# Reshaping a minibinder against a MarR family protein

The starting design is a 74-residue minibinder that sits against a MarR family protein from Exiguobacterium, mainly using its second helix and the loop before it.

Target: MTPNETSSTHLLDLLAERHDQIRRVSERAWNDQHDIYLSNSEWYVLARIYNKKPTIAEVTRGIHVSRQATHKLIKNLQTKGLVSVTDHPTSRKDKCIELTELGVICYEQNEALKAKLEQNIANALGEDAFKQLQKLLQSDWKL

Starting design: MSEELRRKLERNRRILEQLERIVARARGMKEGTFKIVLRVLEKEYEQAREEGMEIFAEALKRLMARLEEALERN

Modelled complex:
């Protein structure tokens, strides 16, 4: 027997459900207009290297997955033409990663698309309520 | 040839190959993809001209023309 199936009143479930909904809407909006498809993990990697040139080791630590999973993500992004891998300027064993111009423009267009979705949400909730929600989410929850 | 120039020519060659593959699939390309690819081509063209990379710049200009032709036929 499952616990209370109406747990939609629990904040944690509401947050998870909204996250999933926003993710699906954002992905559909991107895929409707573009032929260059990225997974959530791939978008997250682009965000981590945007305006930076980290080592692969630094990216691995930041996304909390195995080194092998990180290499696969980077290889897929490289195959799509979104990133390039170069030698570290002072260490022969390290590799650095940066966005290509295509990667930069894809990342920025997706950010603009997310900003438009946020504006639609703000219009639906009211600007003051949206701003307060944003402020609460950014606050320290002591976790 | 300087090491810096060699690296730049290698970068340009790789970028051109990538963009050629993308433009080769321009028939049926979604509008958002077309806009992104055109903007990339324009930025690379401007940079190539500023750097005096005339052969690379001309190749990019031809790709832009091919991309726009493909859009008109869709």
């Amino acid at each position: 027997m499952t616990p209370n199936e109406t747990s939609s009143t629990h904040l944690l479930d509401l947050l998870a459900e909204r996250h999933d909904q926003i993710r699906r809407v954002s992905e559909r909006a991107w895929n409707d207009q573009h032929d260059i498809y990225l997974s959530n993990s791939e978008w997250y990697v682009l965000a981590r290297i945007y305006n930076k040139k980290p080592t692969i080791a630094e990216v691995t630590r930041g996304i909390h997955v195995s080194r092998q999973a990180t290499h696969k993500l980077i290889k897929n992004l490289q195959t799509k033409g979104l990133v390039s891998v170069t030698d570290h300027p002072t260490s022969r064993k390290d590799k650095c990663i940066e966005l290509t111009e295509l990667g930069v423009i894809c990342y920025e267009q997706n950010e603009a698309l997310k900003a438009k979705l946020e504006q639609n949400i703000a219009n639906a909730l009211g600007e003051d309520a949206f701003k307060q929600l944003q402020k609460l989410l950014q606050s320290d929850w002591k976790l | 040839m300087s090491e810096e120039l060699r690296r730049k020519l290698e970068r340009n060659r790789r970028i051109l190959e990538q963009l050629e593959r993308i433009v080769a699939r321009a028939r049926g390309m979604k509008e958002g993809t077309f806009k992104i690819v055109l903007r990339v081509l324009e930025k690379e063209y401007e940079q190539a001209r500023e750097e005096g990379m005339e052969i690379f710049a001309e190749a990019l200009k031809r790709l832009m023309a091919r991309l726009e032709e493909a859009l008109e036929r869709n």

Binder K30, G32 and T33 hydrogen-bond to the target stretch from N31 to D35. Binder I36 nestles among target W30, H34, I105, C106 and Q109. Farther along helix 2, binder R39, V40 and K43 lie against the target helix carrying E101 and I105, while Q18 on helix 1 touches target G81.

Every structure and binding outcome here is a computational prediction rather than a measurement. Each mutant is built on the running best, and all replacements are in the binder.

## 1. Mutant R39Y, E44K

Q: Is the predicted effect of R39Y with E44K on affinity enhancing, neutral or detrimental?

A: Strongly detrimental. In the starting design, binder R39 rests on target I105, and binder E44 grazes target E101. The mutant has no reliable placement, so contacts cannot show which replacement is responsible.

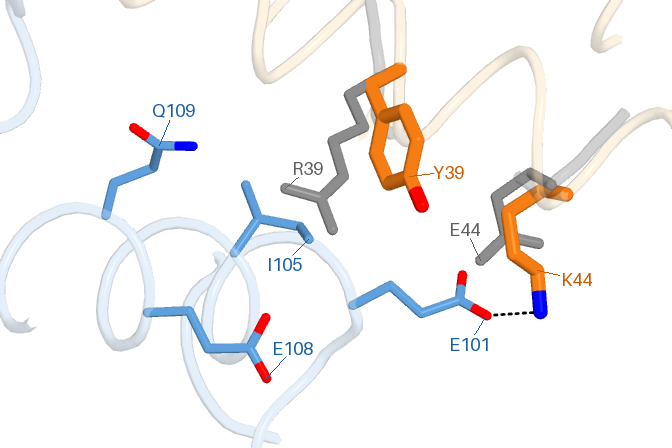
R39Y and E44K, with old side chains in gray, new ones in orange, and target E101, I105, E108 and Q109 in blue. Each close-up shows one of several predicted models, with close polar atoms joined by dashes; the text follows the consensus of the predictions, so the two can differ.

## 2. Mutant T33G, R39D

Q: Which tag fits the prediction for T33G with R39D: better, worse or tie?

A: Worse, by far, with no dependable bound position. Glycine removes the threonine side chain that hydrogen-bonds to target D35. Aspartate shortens the side chain lying on target I105 and brings negative charge near target E108. Either could be costly.

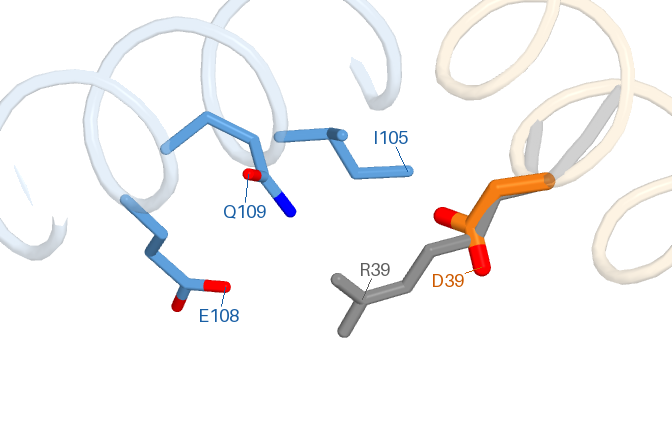
R39D overlaid on the earlier design's pose, with target I105, E108 and Q109.

## 3. Mutant E31R, E44R

Q: So if I introduce E31R and E44R, does predicted binding go down?

A: Yes, it drops. Before and after, binder position 31 only brushes target Q33, and position 44 only brushes target E101. Both charges reverse, but these faint contacts do not explain the decline.

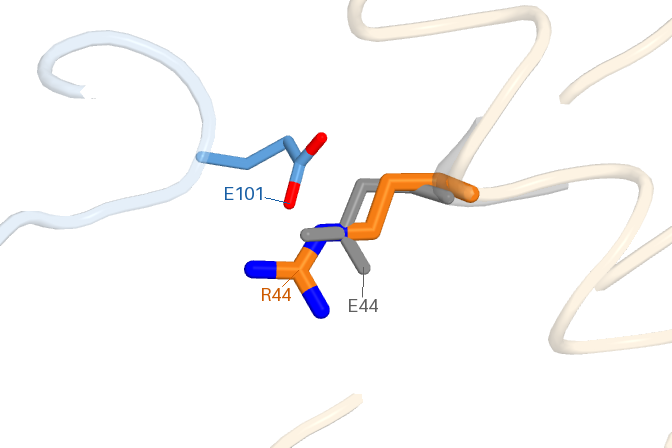
E44R beside target E101.

## 4. Mutant K43R, Q47R

Q: After K43R and Q47R, is the binder expected to hold the target more or less avidly?

A: More avidly, it seems. Binder R43 keeps the lysine's salt bridge to target E101 and adds packing against target I105. Position 47 makes no consistent contact in either design. Arginine's longer reach at 43 is a plausible cause, though it is not tested alone. Both replacements enter the running best.

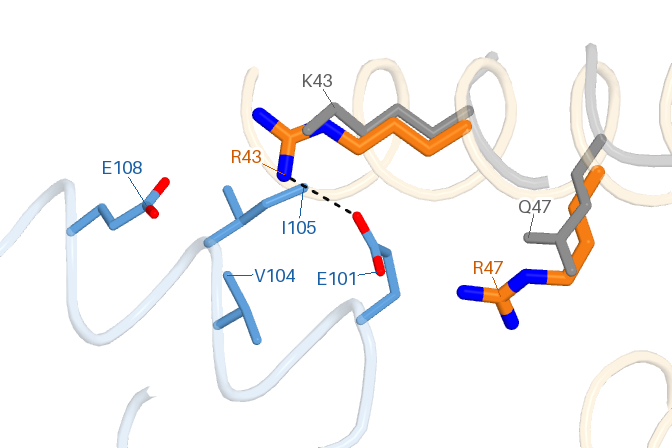
K43R and Q47R with target E101, V104, I105 and E108.

## 5. Mutant I36V, V40D

Q: If I36V and V40D were the only differences from the running best, would modelled binding remain the same?

A: No, it would decrease sharply, and no trustworthy complex emerges. Valine trims the side chain lodged near target W30 and I105, while aspartate puts an acid against target E101 and the nonpolar L102 and I105. Looser packing and charge repulsion may both contribute.

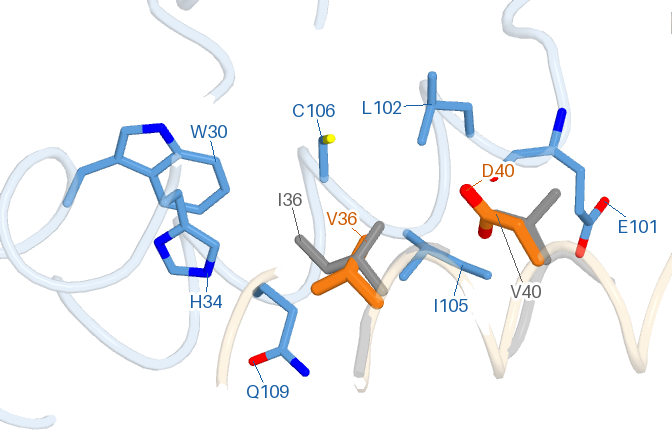
I36V and V40D overlaid on the earlier design's pose, with target W30, H34, E101, L102 and I105.

## 6. Mutant I22V, R39K

Q: Is I22V with R39K a predicted improvement over the running best?

A: No, it's a step backward. Binder position 22 loses its faint touch on target L102, while K39 keeps the arginine's charge and its contact with target I105. Such small differences leave the cause unclear.

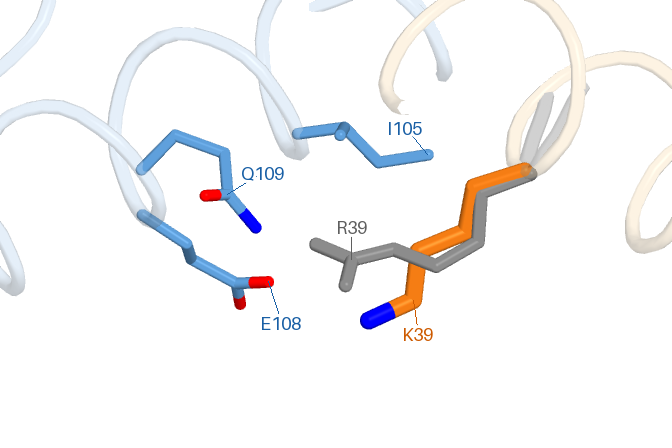
R39K with target I105, E108 and Q109.

## 7. Mutant G32A, R43K

Q: How would you classify the computed effect of G32A with R43K on affinity: enhancing, neutral or detrimental?

A: Detrimental. Binder A32 leans on target H34, but positions 32 and 33 lose their backbone hydrogen bonds to target Q33, and binder I36 leaves H34. Binder K30 does gain a bond to the backbone of target D32. The added methyl group may disturb the close backbone fit, although returning to K43 also gives up packing on target I105.

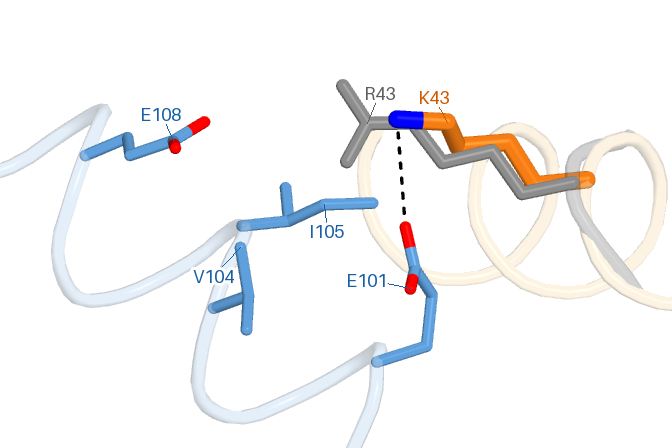
R43K with target E101, V104, I105 and E108.

## 8. Mutant I15V, V40G

Q: Would you tag the prediction for I15V with V40G as better, worse or a tie?

A: Better. Binder G40 only skims target E101, L102 and I105, where valine was packed, and binder I36 loses target C106. In exchange, binder R11 meets target T86, Q18 reaches target T79, V15 grazes target T100, and E44 hydrogen-bonds to the backbone of target E101. The smaller side chains may let both helices settle closer. Both replacements join the running best.

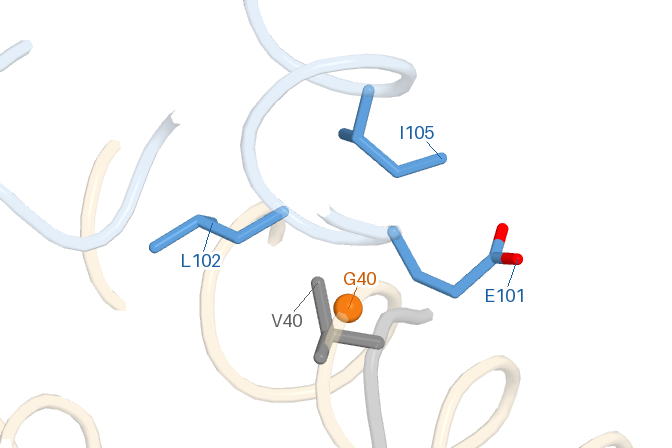
V40G with target E101, L102 and I105.

## 9. Mutant Q18R, R39K

Q: If I now introduce Q18R and R39K, does modelled binding go down?

A: Yes, it drops steeply. Binder R18 keeps target G81 but loses T79, while K39 still rests on target I105. Binder R11 leaves target T86, and R47 loses the salt bridge to target E98 that it makes in the running best. Binder E44 loses its backbone bond to target E101 and sits near that residue's like charge. These scattered losses suggest that the whole binder shifts.

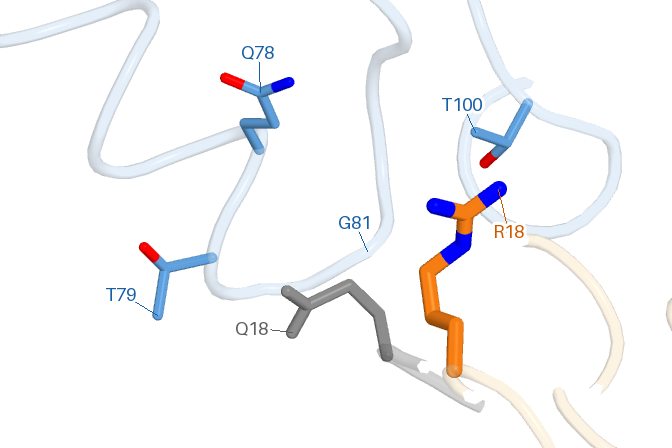
Q18R with target Q78, T79, G81 and T100.

## 10. Mutant R11E, T33E

Q: After R11E and T33E, is predicted binding more or less avid?

A: Much less avid, it seems, and the binder cannot be placed with confidence. Binder T33 fits closely against target D35, where a longer, acidic side chain could be crowded and repelled. R11E also reverses the charge beside target T86, so the blame cannot be assigned.

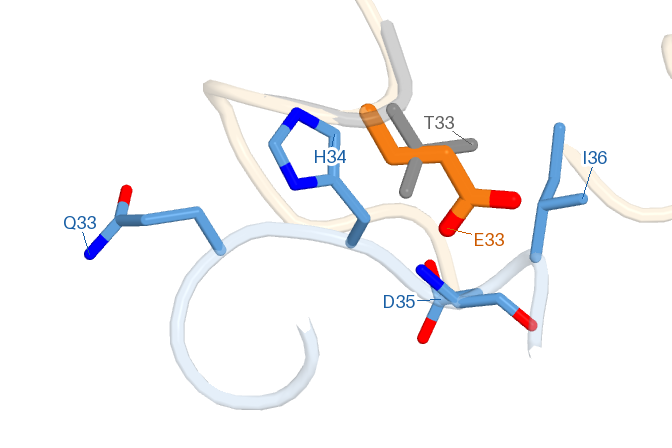
T33E overlaid on the earlier design's pose, with target Q33, H34, D35 and I36.

## 11. Mutant E3D, R43Q

Q: If only E3D and R43Q set a mutant apart from the running best, would computed binding remain the same?

A: Yes, about the same. Binder position 3 has no lasting contact either way. By now, binder R43 lies against target E101 and I105 and pairs with target E108, and glutamine keeps only the E101 contact. Binder R11 also leaves target T86, and binder E10 nears the like-charged target D87. The contacts do not explain why this costs so little. Neither replacement is kept.

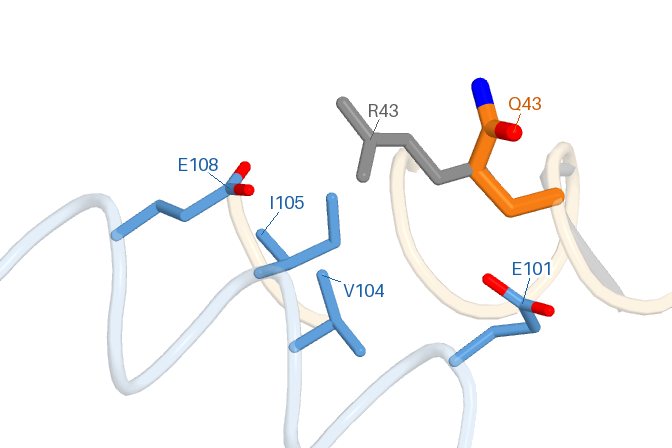
R43Q with target E101, V104, I105 and E108.

## 12. Mutant R11L, I36V

Q: Is R11L with I36V expected to improve on the running best?

A: No, it's a long step backward. Binder L11 only brushes target S84, T86 and E98. Binder V36 keeps target H34 and I105 but trades W30 and Q109 for L102 and C106. The salt bridge from binder R47 to target E98 also disappears. Either shorter side chain may fit its site less well.

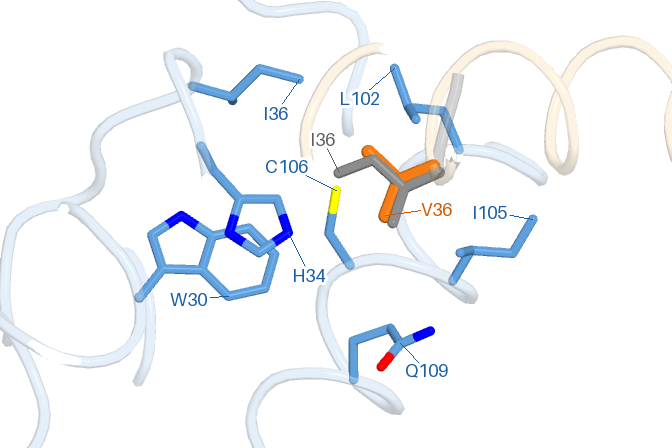
Binder I36V with target W30, H34, L102, I105, C106 and Q109.

## 13. Mutant I36K, E44D

Q: Is I36K with E44D enhancing, neutral or detrimental for predicted affinity?

A: Severely detrimental, with no convincing bound arrangement. Lysine brings a charge into the largely nonpolar site around target W30 and I105. Aspartate may be too short to keep the glutamate's bond to the backbone of target E101. Their effects cannot be separated.

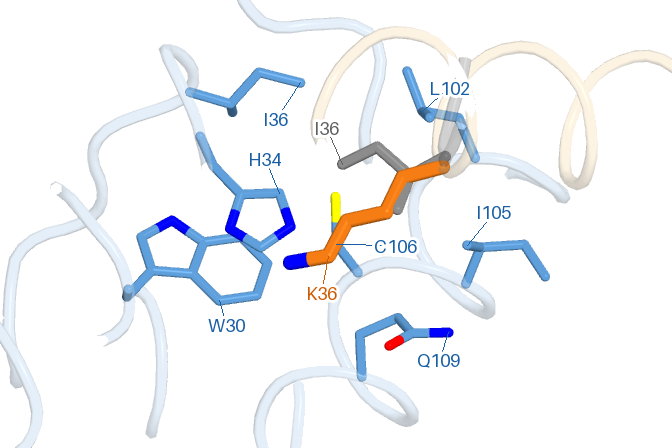
Binder I36K overlaid on the earlier design's pose, with target W30, H34, I105 and Q109.

## 14. Mutant R7S, R39F

Q: Better, worse or tie: how is R7S with R39F predicted to fare?

A: A tie. Binder S7 gives up the arginine's packing against target D87 and P89 and just grazes T86. Binder F39 still covers target I105, and binder I36 regains target C106. Both replacements may be tolerated, or a gain may offset a loss. The running best is unchanged.

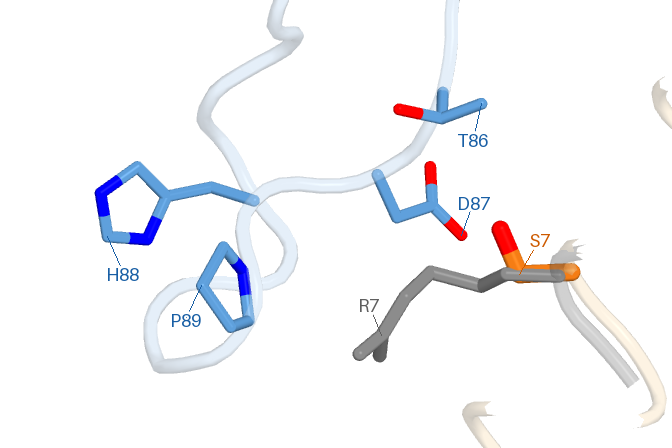
R7S with target T86, D87, H88 and P89.

## 15. Mutant R21T, G40K

Q: So if I introduce R21T and G40K, does computed binding go down?

A: Yes, it drops a long way, and the binder's position becomes uncertain. Binder R21 has no regular partner on the target, whereas G40 lies just off target E101, L102 and I105. A lysine wedged into that gap is the likelier cause, though it is not tested alone.

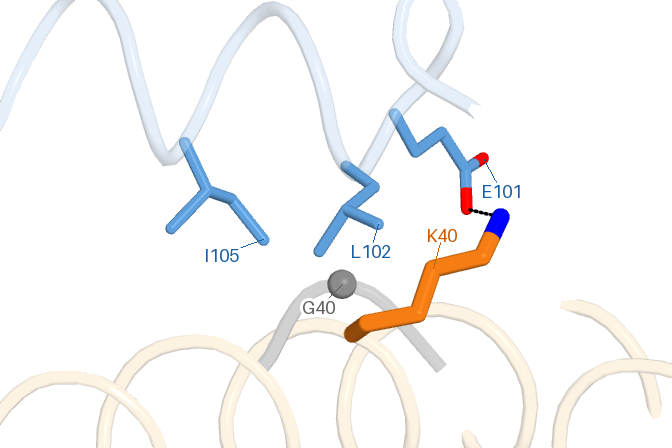
G40K with target E101, L102 and I105.

## 16. Mutant R43S, E44Y

Q: After R43S and E44Y, is the binder predicted to bind more or less avidly?

A: Far less avidly, it seems. Binder S43 hydrogen-bonds to target E101 but loses I105 and E108, and Y44 touches E101 without bonding to its backbone. Binder R11, Q18 and R47 lose target T86, T79 and E98, respectively. New packing of binder I36 against the target's own I36 and C106 apparently cannot compensate.

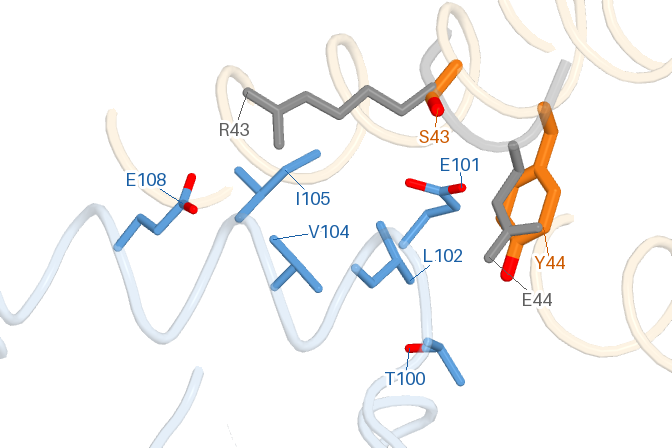
R43S and E44Y with target T100, E101, L102, V104, I105 and E108.

## 17. Mutant R11L, E31V

Q: If R11L and E31V were the only differences from the running best, would predicted binding remain the same?

A: No, it would decrease greatly. Binder position 31 still only brushes target Q33, while L11 merely skims target S84 and T86. Binder Q18 loses target T79 and R47 loses target E98, although binder I36 gains target L102 and C106. R11L also appears in mutant 12, making it the stronger suspect.

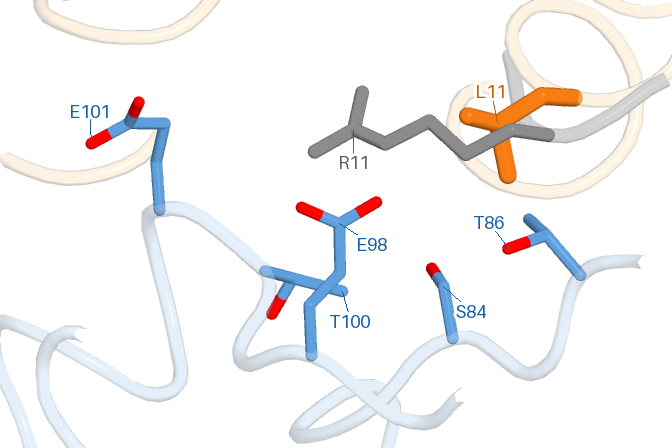
R11L with target S84, T86, E98, T100 and E101.

## The overall best design

Mutant 8 is the overall best. It carries I15V, V40G, K43R and Q47R, has a confidently modelled interface, and is predicted to bind far better than the starting design.

Its sequence: MSEELRRKLERNRRVLEQLERIVARARGMKEGTFKIVLRGLEREYERAREEGMEIFAEALKRLMARLEEALERN

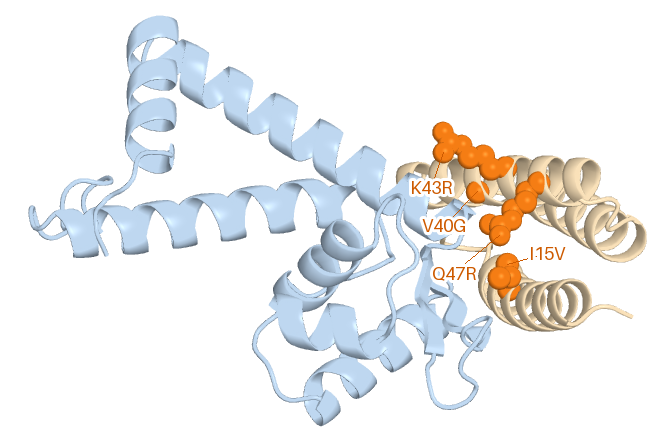
The whole final complex, with the target in pale blue, the binder in pale orange, and side chains that differ from the start as orange spheres.

## What this target wants from a binder

Because replacements come in pairs, preferences at single positions are inferences. At the start of binder helix 2, the predictions favor a close polar fit, with K30, G32 and T33 bonding to the target backbone between N31 and D35. Beside them, they favor isoleucine at binder position 36, against target W30, H34, I105 and Q109. Mutants with valine or lysine there fare poorly.

Over target E101 and I105, the predictions favor glycine at binder position 40, in company with V15, and disfavor a charged residue at 40. Glutamate at 44 reaches the target backbone, and every mutant replacing it falls behind. Positions 39 and 43 seem more flexible: arginine serves at both, and F39 and Q43 each appear in a tie, though both K39 mutants lose ground.

The predictions also favor keeping helix 1 engaged, with binder R11 on target T86, R14 bonded to the backbone of target V85, and Q18 on target T79 and G81. On helix 2, a long, positive side chain at 47 pairs with target E98 and E101, and the E98 bridge is missing from several of the poorest mutants. Overall, the predictions argue against burying charge at binder positions 36 and 40, altering G32 or T33, or adding bulk where the helices approach the target most closely.